# Side-chain substitutions in a nanobody against HPr

The target was HPr from Bacillota, a small phosphocarrier protein of the bacterial sugar phosphotransferase system. Its site was a mostly helical surface, where exposed leucine and isoleucine side chains lay among polar and positively charged residues.

Target sequence: MKSKIVEVKNATGLHARPASGFAKLATAQKCEVFLEKDGNKINAKSILGILTLAIGQGSKVTIITDGVNEEASLKELVDFVGQLED

Starting nanobody (VHH), 120 residues: EVQLVESGGGLVQPGGSLTLSCAASGSVSSEMVFAWYRQAPGKKRELVAEITSFGFTNYMDSVKGRFTISRDNAKNSVYLQMNSLRAEDTAVYYCAALDLASRRGRPSHWGQGTLVTVSS

Predicted structure:
């Protein structure tokens, strides 16, 4: 199991379109993927799950990977959040 | 305005199958996420399955391998094929929709529900 805290810096955060992109990337991973914010942890392969966290600009979220290739998967997911554009 | 109408619910024996249908009408966005939720008496409504216009799907763990969500974009229809039904699947099933262009944290459009009863 690996995790990293990231700050979401794009103006719109992980709203519906970025959430869909994150979920698609998470689904391509061989491991389990979770997001955690404010003590709430969700399955990051679910678009509707991600949206329940209400992640906006400036939010700090924990990306969690657990399983096969978890370290490489974590890096890819962290990079995705860091590259979000409005 | 989007309207969602479910059909296909009913009484079925354990191990049986049902297909639920959801017809969407009105101003249906090409970027809608459709979902099936269910609510058993005295329990919270729970997400069962979701599907996007580009075919991404996700399922709750207890229905993986038994339920299949699908959509027909030309008919604006969403389906839930339910196989190997169990008593625990007894619930009112709701079709729901969220426009990906919105910033909502939950679906904005809901059907009235269709009852599925799994009983011997």
């Amino acid at each position: 199991m690996k995790s990293k805290i990231v700050e979401v810096k794009n103006a719109t955060g992980l709203h519906a379109r970025p959430a869909s992109g994150f979920a698609k990337l998470a689904t391509a991973q061989k491991c389990e993927v979770f997001l955690e914010k404010d003590g709430n942890k969700i399955n990051a392969k679910s678009i509707l799950g991600i949206l329940t966290l209400a992640i906006g600009q400036g939010s700090k979220v924990t990306i969690i990977t657990d399983g096969v290739n978890e370290e490489a998967s974590l890096k890819e997911l962290v990079d995705f959040v860091g590259q979000l554009e409005d | 305005e989007v309207q969602l109408v479910e059909s296909g619910g009913g009484l079925v024996q354990p191990g049986g199958s049902l297909t639920l249908s959801c017809a969407a009408s009105g101003s249906v966005s090409s970027e809608m996420v459709f979902a099936w939720y269910r609510q058993a008496p005295g329990k919270k409504r729970e997400l069962v399955a979701e599907i996007t216009s580009f075919g991404f799907t996700n399922y709750m763990d207890s229905v993986k391998g038994r339920f299949t969500i699908s959509r027909d974009n030309a008919k604006n229809s969403v389906y839930l094929q339910m196989n190997s039904l169990r008593a625990e699947d007894t619930a009112v099933y709701y079709c729901a929709a969220l426009d990906l262009a919105s910033r909502r944290g939950r679906p904005s459009h809901w059907g009235q529900g269709t009852l599925v009863t799994v009983s011997s």

All structures and binding outcomes described here were computed, and none was measured. Numbering runs sequentially along each chain rather than by an antibody scheme.

In the starting design, Glu31 in the binder's first complementarity-determining region (CDR1) formed a salt bridge with HPr Arg17. Glu50 in CDR2 hydrogen-bonded to HPr Ser46 and the backbone of Ile47 and Leu48, while several framework and CDR3 side chains gathered around that leucine. Each mutant was made from, and compared with, the best design so far, called the working design.

## L100W

With L100W, the binder was predicted to bind about as tightly as before. Leu100 in CDR3 had rested against HPr Ala16 and Ser20, whereas tryptophan lay against Arg17. Binder Val33 and Phe56 gained contacts, and framework Tyr37 lost HPr Leu48. These exchanges may have cancelled out, and the starting design was retained.

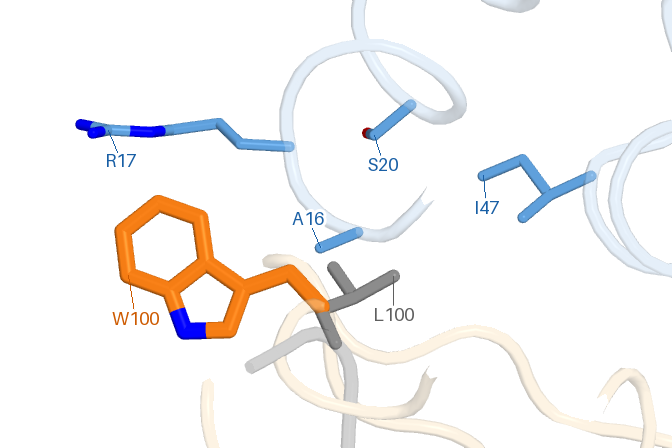
L100W near HPr Ala16, Arg17 and Ser20, with the old side chain in gray, the new one in orange and target residues in blue. These views use one predicted model apiece and draw its polar contacts as dashes; the description keeps to bonds found in a majority of the models.

## G105T

Predicted affinity improved after G105T. Gly105 in CDR3 had only grazed HPr Leu51, but threonine packed against both Leu51 and Ala54, probably filling space that glycine left empty. Binder Val33 took over from Pro107 in touching HPr Leu48, and Leu100 lost HPr Ser20. This mutant became the working design.

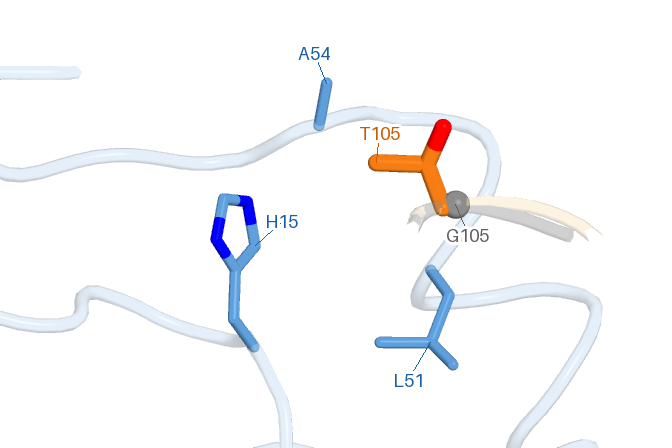
G105T beside HPr His15, Leu51 and Ala54.

## F56I/L100I

The F56I/L100I mutant showed a loss in computed affinity. Phe56 in CDR2 had nestled among HPr Ala23, Lys24, Thr27 and Ile47, where isoleucine found no lasting contact. Binder residue 100 shifted from HPr Ala16 to Ser20, and Thr105 lost its packing. A new hydrogen bond from binder Asn58 to the HPr Lys45 backbone evidently did not compensate. This mutant alone could not apportion the loss between its substitutions.

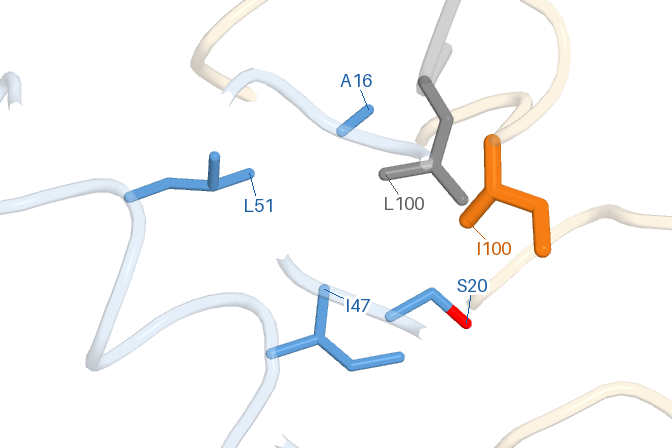
L100I among HPr Ala16, Ser20, Ile47 and Leu51.

## L100W in the G105T background

L100W now left the predicted hold on HPr looser. Tryptophan traded HPr Ala16 for Arg17 and Ser20. Although other contacts formed elsewhere, binder Phe56 lost HPr Ala23 and Ile47, and binder Asn58 lost HPr Ser46. The bulky indole may have shifted the binder at some cost to CDR2. A substitution tolerated in one background thus proved unfavorable in another, and leucine stayed.

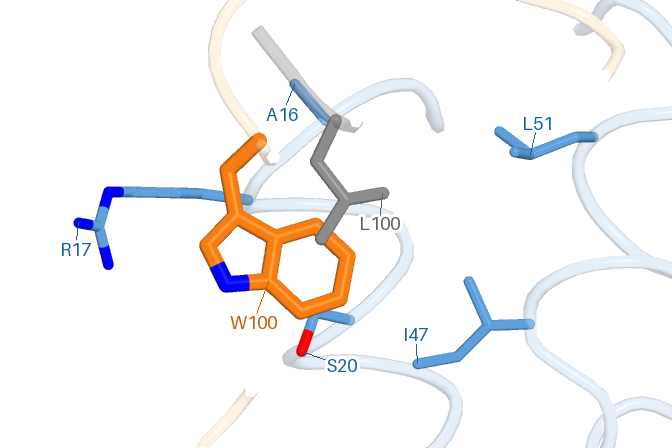
L100W with HPr Ala16, Arg17, Ser20, Ile47 and Leu51.

## N58T

With N58T, modelled binding came out weaker than for the working design. Asn58 in CDR2 had touched HPr Lys45 and Ser46, while threonine reached only Ser46. Binder Phe56 and Leu98 also lost some packing, despite gains elsewhere in CDR3. Threonine branches close to the backbone and was perhaps too short to cover this target loop.

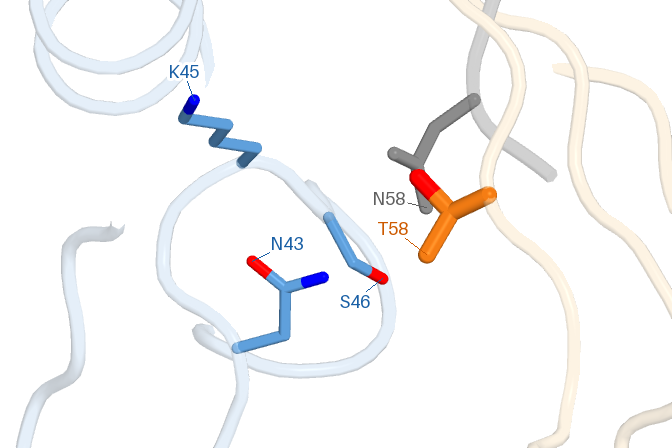
N58T beside HPr Asn43, Lys45 and Ser46.

## T52N

T52N was predicted to make the nanobody bind worse. Asparagine at this CDR2 position packed against HPr Ile47, which threonine had merely brushed. However, binder Phe56 lost HPr Ile47 and Ala23, and binder Leu98 lost HPr Leu51. The polar amide may have displaced a better-matched hydrophobic contact, and it was not kept.

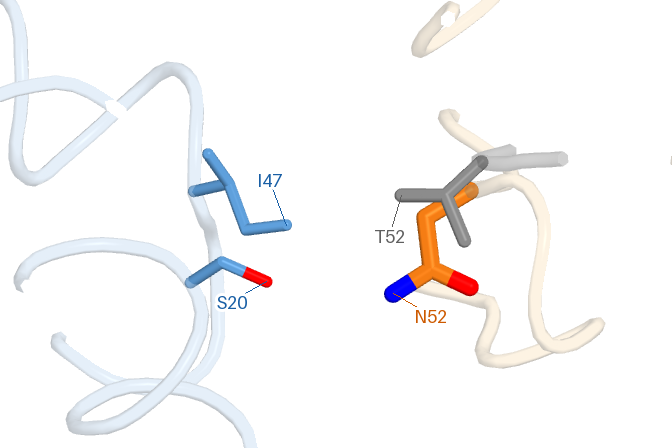
T52N near HPr Ser20 and Ile47.

## T105P

With T105P, the binder was expected to bind far less tightly. Proline kept only a glancing contact with HPr Leu51 and none with Ala54, and binder Phe56 and Leu98 lost packing as well. Because proline restricts the backbone and lacks an amide hydrogen, it may have altered the shape of CDR3 besides removing the threonine contacts.

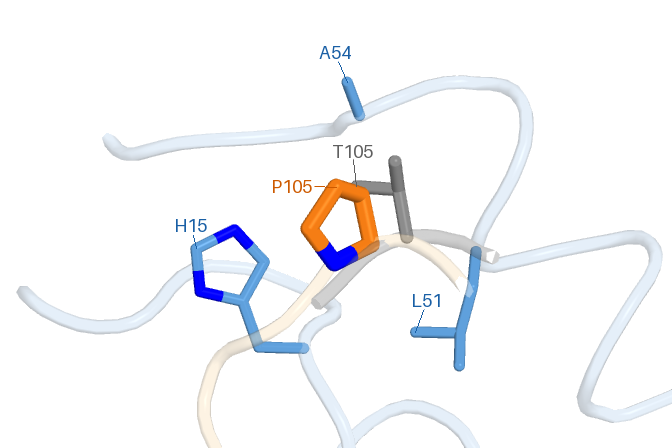
T105P with HPr His15, Leu51 and Ala54.

## F56I

Computed affinity was reduced after F56I alone. Isoleucine retained HPr Lys24 but gave up Ala23, Thr27 and Ile47, and binder Leu98 lost HPr Leu51. Hydrophobicity by itself seemed insufficient here, since the branched aliphatic chain did not span the surface covered by a flat ring. This substitution had therefore plausibly contributed to the F56I/L100I result.

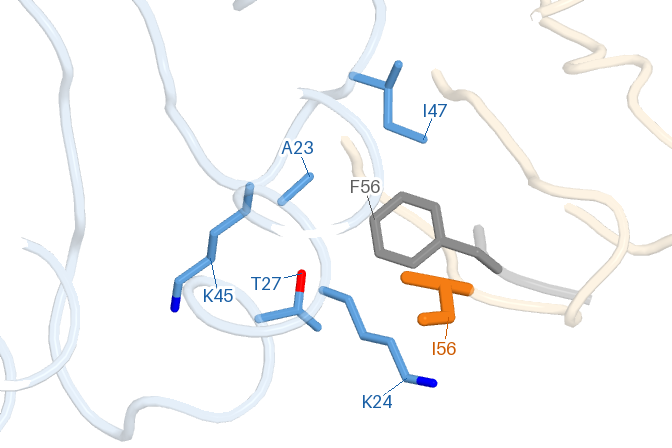
F56I among HPr Ala23, Lys24, Thr27 and Ile47.

## F56W

The F56W mutant, modelled against HPr, lost affinity. Tryptophan left the phenylalanine's partners and lay against HPr Lys45, while binder Leu98 again parted from HPr Leu51. The fused rings were probably too large for the space that suited a single ring, so aromatic character did not suffice either.

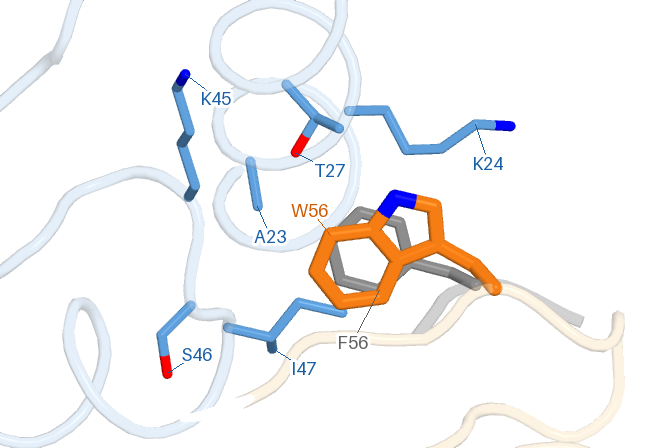
F56W near HPr Ala23, Lys24, Thr27, Lys45 and Ile47.

## N58F

N58F tightened the predicted hold on the target. Phenylalanine preserved the asparagine's contacts with HPr Lys45 and Ser46 and extended to Asn43, with no contacts changing elsewhere. Polar residues also offer surface for packing, through their backbone and methylene groups, and the ring probably covered more of it. The working design now carried N58F/G105T.

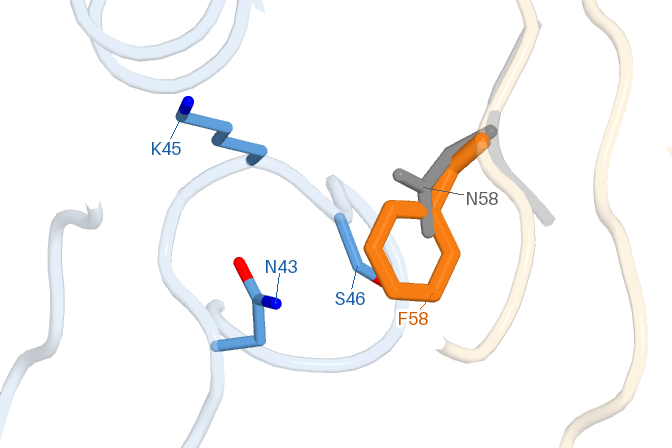
N58F alongside HPr Asn43, Lys45 and Ser46.

## T105P in the N58F background

With T105P, computed binding again came out weaker. Threonine's packing against HPr Leu51 and Ala54 gave way to marginal contact with Leu51 and Thr52 of the target, and binder Leu98 lost Leu51 too. Binder Phe56 kept its contacts this time, which may explain why the penalty was less severe.

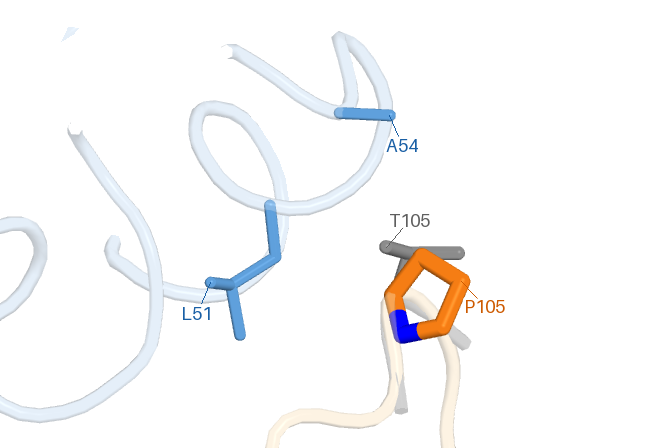
T105P beside HPr Leu51 and Ala54.

## F58S

F58S made the nanobody a poorer binder in the prediction. Serine touched only HPr Ser46, relinquishing Asn43 and Lys45. Together with the threonine and asparagine results, this suggested that reach along the target surface mattered more at binder position 58 than the ability to form hydrogen bonds.

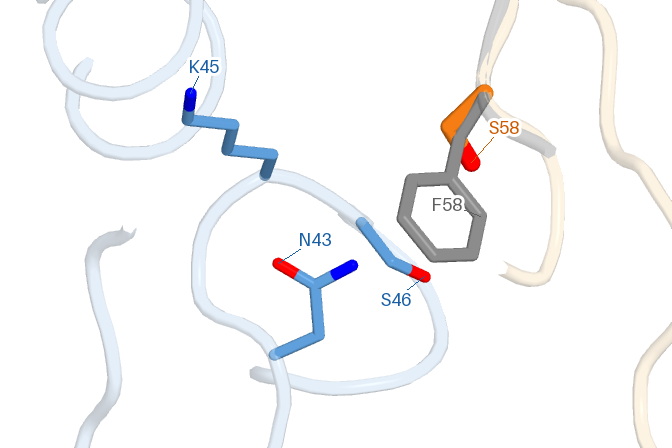
F58S with HPr Asn43, Lys45 and Ser46.

## E31D/L100Y

With E31D/L100Y, the binder was predicted to bind less tightly. Aspartate maintained the salt bridge to HPr Arg17. Tyrosine packed against HPr Ala16 and Ser20, and its backbone hydrogen-bonded to that of Ala16. However, binder Glu50 lost its hydrogen bond to the HPr Leu48 backbone. That loss may have outweighed the gains, although neither substitution could be singled out as its cause.

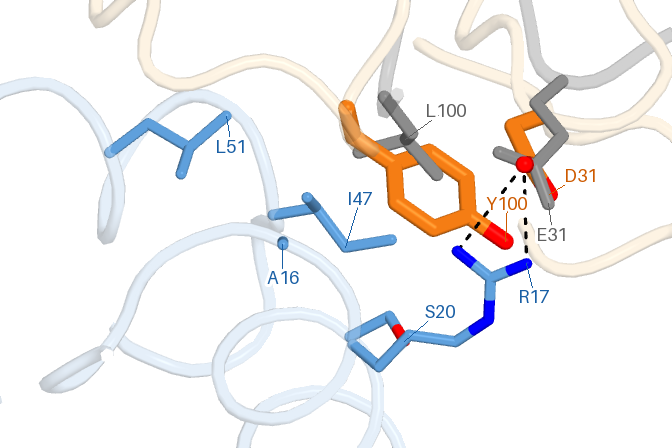
E31D/L100Y near HPr Ala16, Arg17 and Ser20.

## E31L/L100R

Predicted affinity fell after E31L/L100R. Leucine could not replace the salt bridge to HPr Arg17 and made no stable contact, while arginine only skimmed HPr Ala16 and Arg17. Binder Phe56 also lost part of its packing. Removing a negative charge and adding a positive one near a target arginine was plausibly unfavorable, but the two effects were not separated.

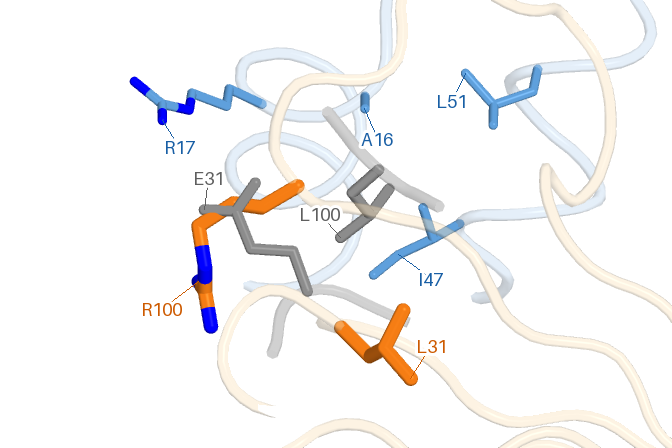
E31L/L100R with HPr Ala16, Arg17, Ile47 and Leu51.

## L98R

The L98R mutant showed a drop in modelled affinity. Arginine at this CDR3 position packed against HPr Leu48 and Leu51, as leucine had, and only the contact between binder Phe56 and HPr Thr27 disappeared. The contacts thus explained little. One possible cost was stripping water from a charged group beside the target's leucines.

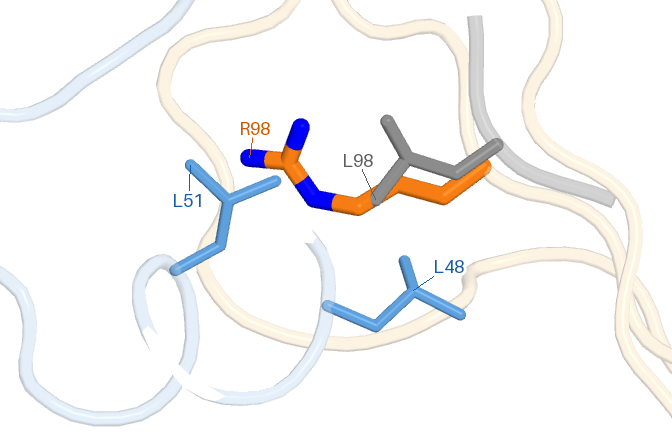
L98R beside HPr Leu48 and Leu51.

## F54D/F56Y

F54D/F56Y left the computed hold on HPr tighter. Phe54 in CDR2 had leaned against HPr Lys24, and aspartate turned that contact into a salt bridge. Tyr56 preserved the ring's packing with HPr Ala23, Lys24, Thr27 and Ile47, and added hydrogen bonds to Thr27 and the backbone of Ala23 and Lys45. Both changes seemed chemically well matched, but neither was tested alone. Both entered the working design.

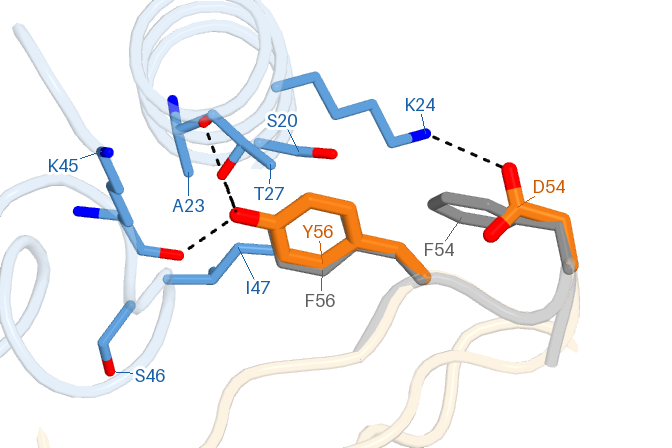
F54D/F56Y among HPr Ala23, Lys24, Thr27, Lys45 and Ile47.

## E50I

With E50I, predicted binding came out far weaker. Binder Glu50 had packed along HPr Ser46, Ile47 and Leu48, hydrogen-bonding to the serine and to the backbone of the other two. The mutant could not be placed reliably on the target, so its contacts were unknown. An isoleucine side chain cannot accept hydrogen bonds, and the binder had probably lost an anchor.

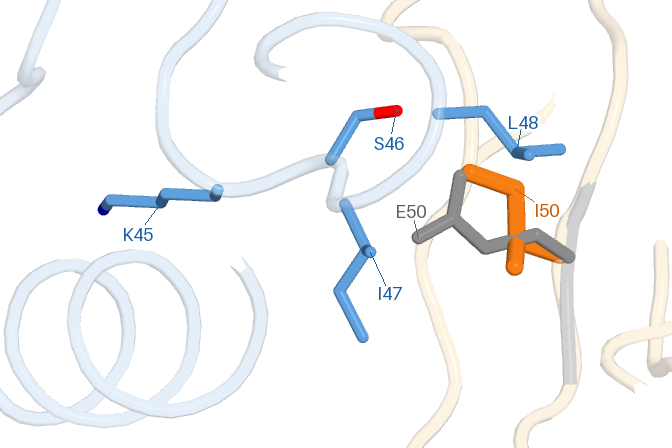
E50I laid onto the working design's pose, with HPr Lys45, Ser46, Ile47 and Leu48.

## E50L

E50L was predicted to make the nanobody bind far worse, and again no trustworthy arrangement of the complex emerged. Leucine branches farther from the backbone than isoleucine, yet it also incurred a large loss. This pointed to the missing carboxylate, more than to a particular side-chain shape, as the likely cause.

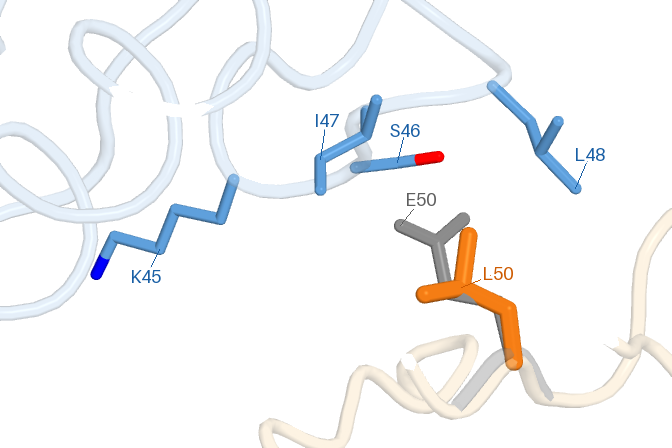
E50L superimposed on the working design's pose, beside HPr Lys45, Ser46, Ile47 and Leu48.

## R104K

With R104K, the binder was expected to bind about as tightly as the working design. Arginine and lysine at this CDR3 position both made only faint contact with HPr Leu51. An exchange that preserved charge at the edge of the interface presumably altered little, and arginine was retained.

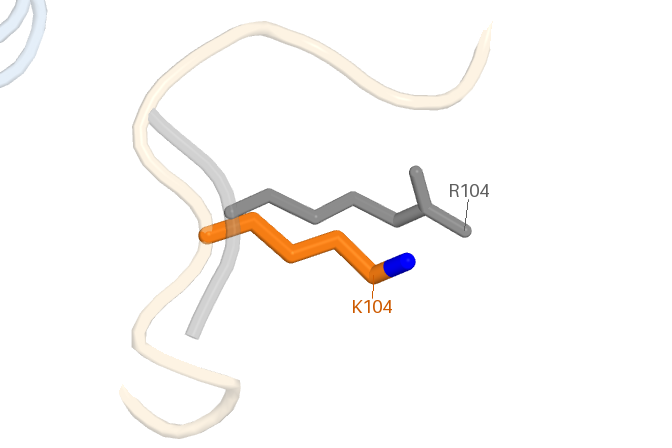
R104K, with no HPr residue near enough to be drawn.

## The F54D/F56Y/N58F/G105T design

The best design overall carried F54D/F56Y/N58F/G105T. Its predicted binding was far better than that of the starting nanobody, and its interface was modelled with confidence. Framework Asp61 lay near the like-charged HPr Glu32, a possible repulsion that no mutant examined.

Final sequence: EVQLVESGGGLVQPGGSLTLSCAASGSVSSEMVFAWYRQAPGKKRELVAEITSDGYTFYMDSVKGRFTISRDNAKNSVYLQMNSLRAEDTAVYYCAALDLASRRTRPSHWGQGTLVTVSS

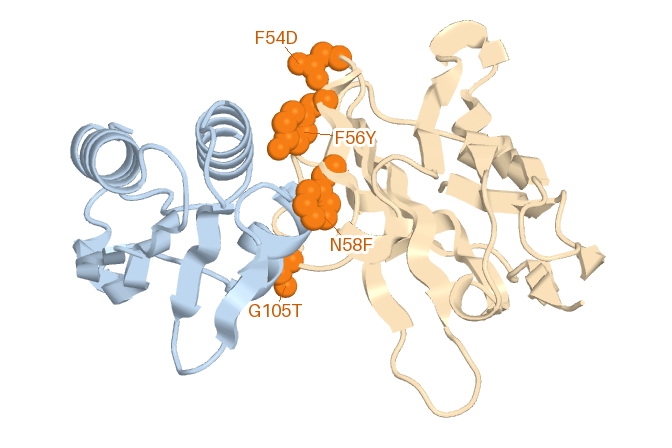
The whole final complex, with HPr in pale blue, the binder in pale orange and the side chains of F54D/F56Y/N58F/G105T as orange spheres.

## What HPr asked of a binder

The predictions favored an interface anchored by binder Glu50, hydrogen-bonded to HPr Ser46 and the adjoining backbone. Around it, binder Val33, Leu47 and Leu98 gave HPr Leu48 a hydrophobic cover, and threonine at position 105 extended the packing over HPr Leu51 and Ala54.

They also favored single aromatic rings in CDR2: phenylalanine at position 58 to reach HPr Asn43 and Lys45, and a similarly sized ring at position 56 against HPr Ala23, Thr27 and Ile47. The best combination paired Tyr56 with Asp54, which faced HPr Lys24. Binder Glu31 supplied another salt bridge, to HPr Arg17, although its contribution was never isolated.

The largest predicted penalties came from aliphatic residues at binder position 50 and proline at 105. Other choices to avoid were short side chains at 58, isoleucine or tryptophan at 56, asparagine at 52 and arginine at 98. No mutant that replaced Leu100 improved predicted binding, even when it added local contacts.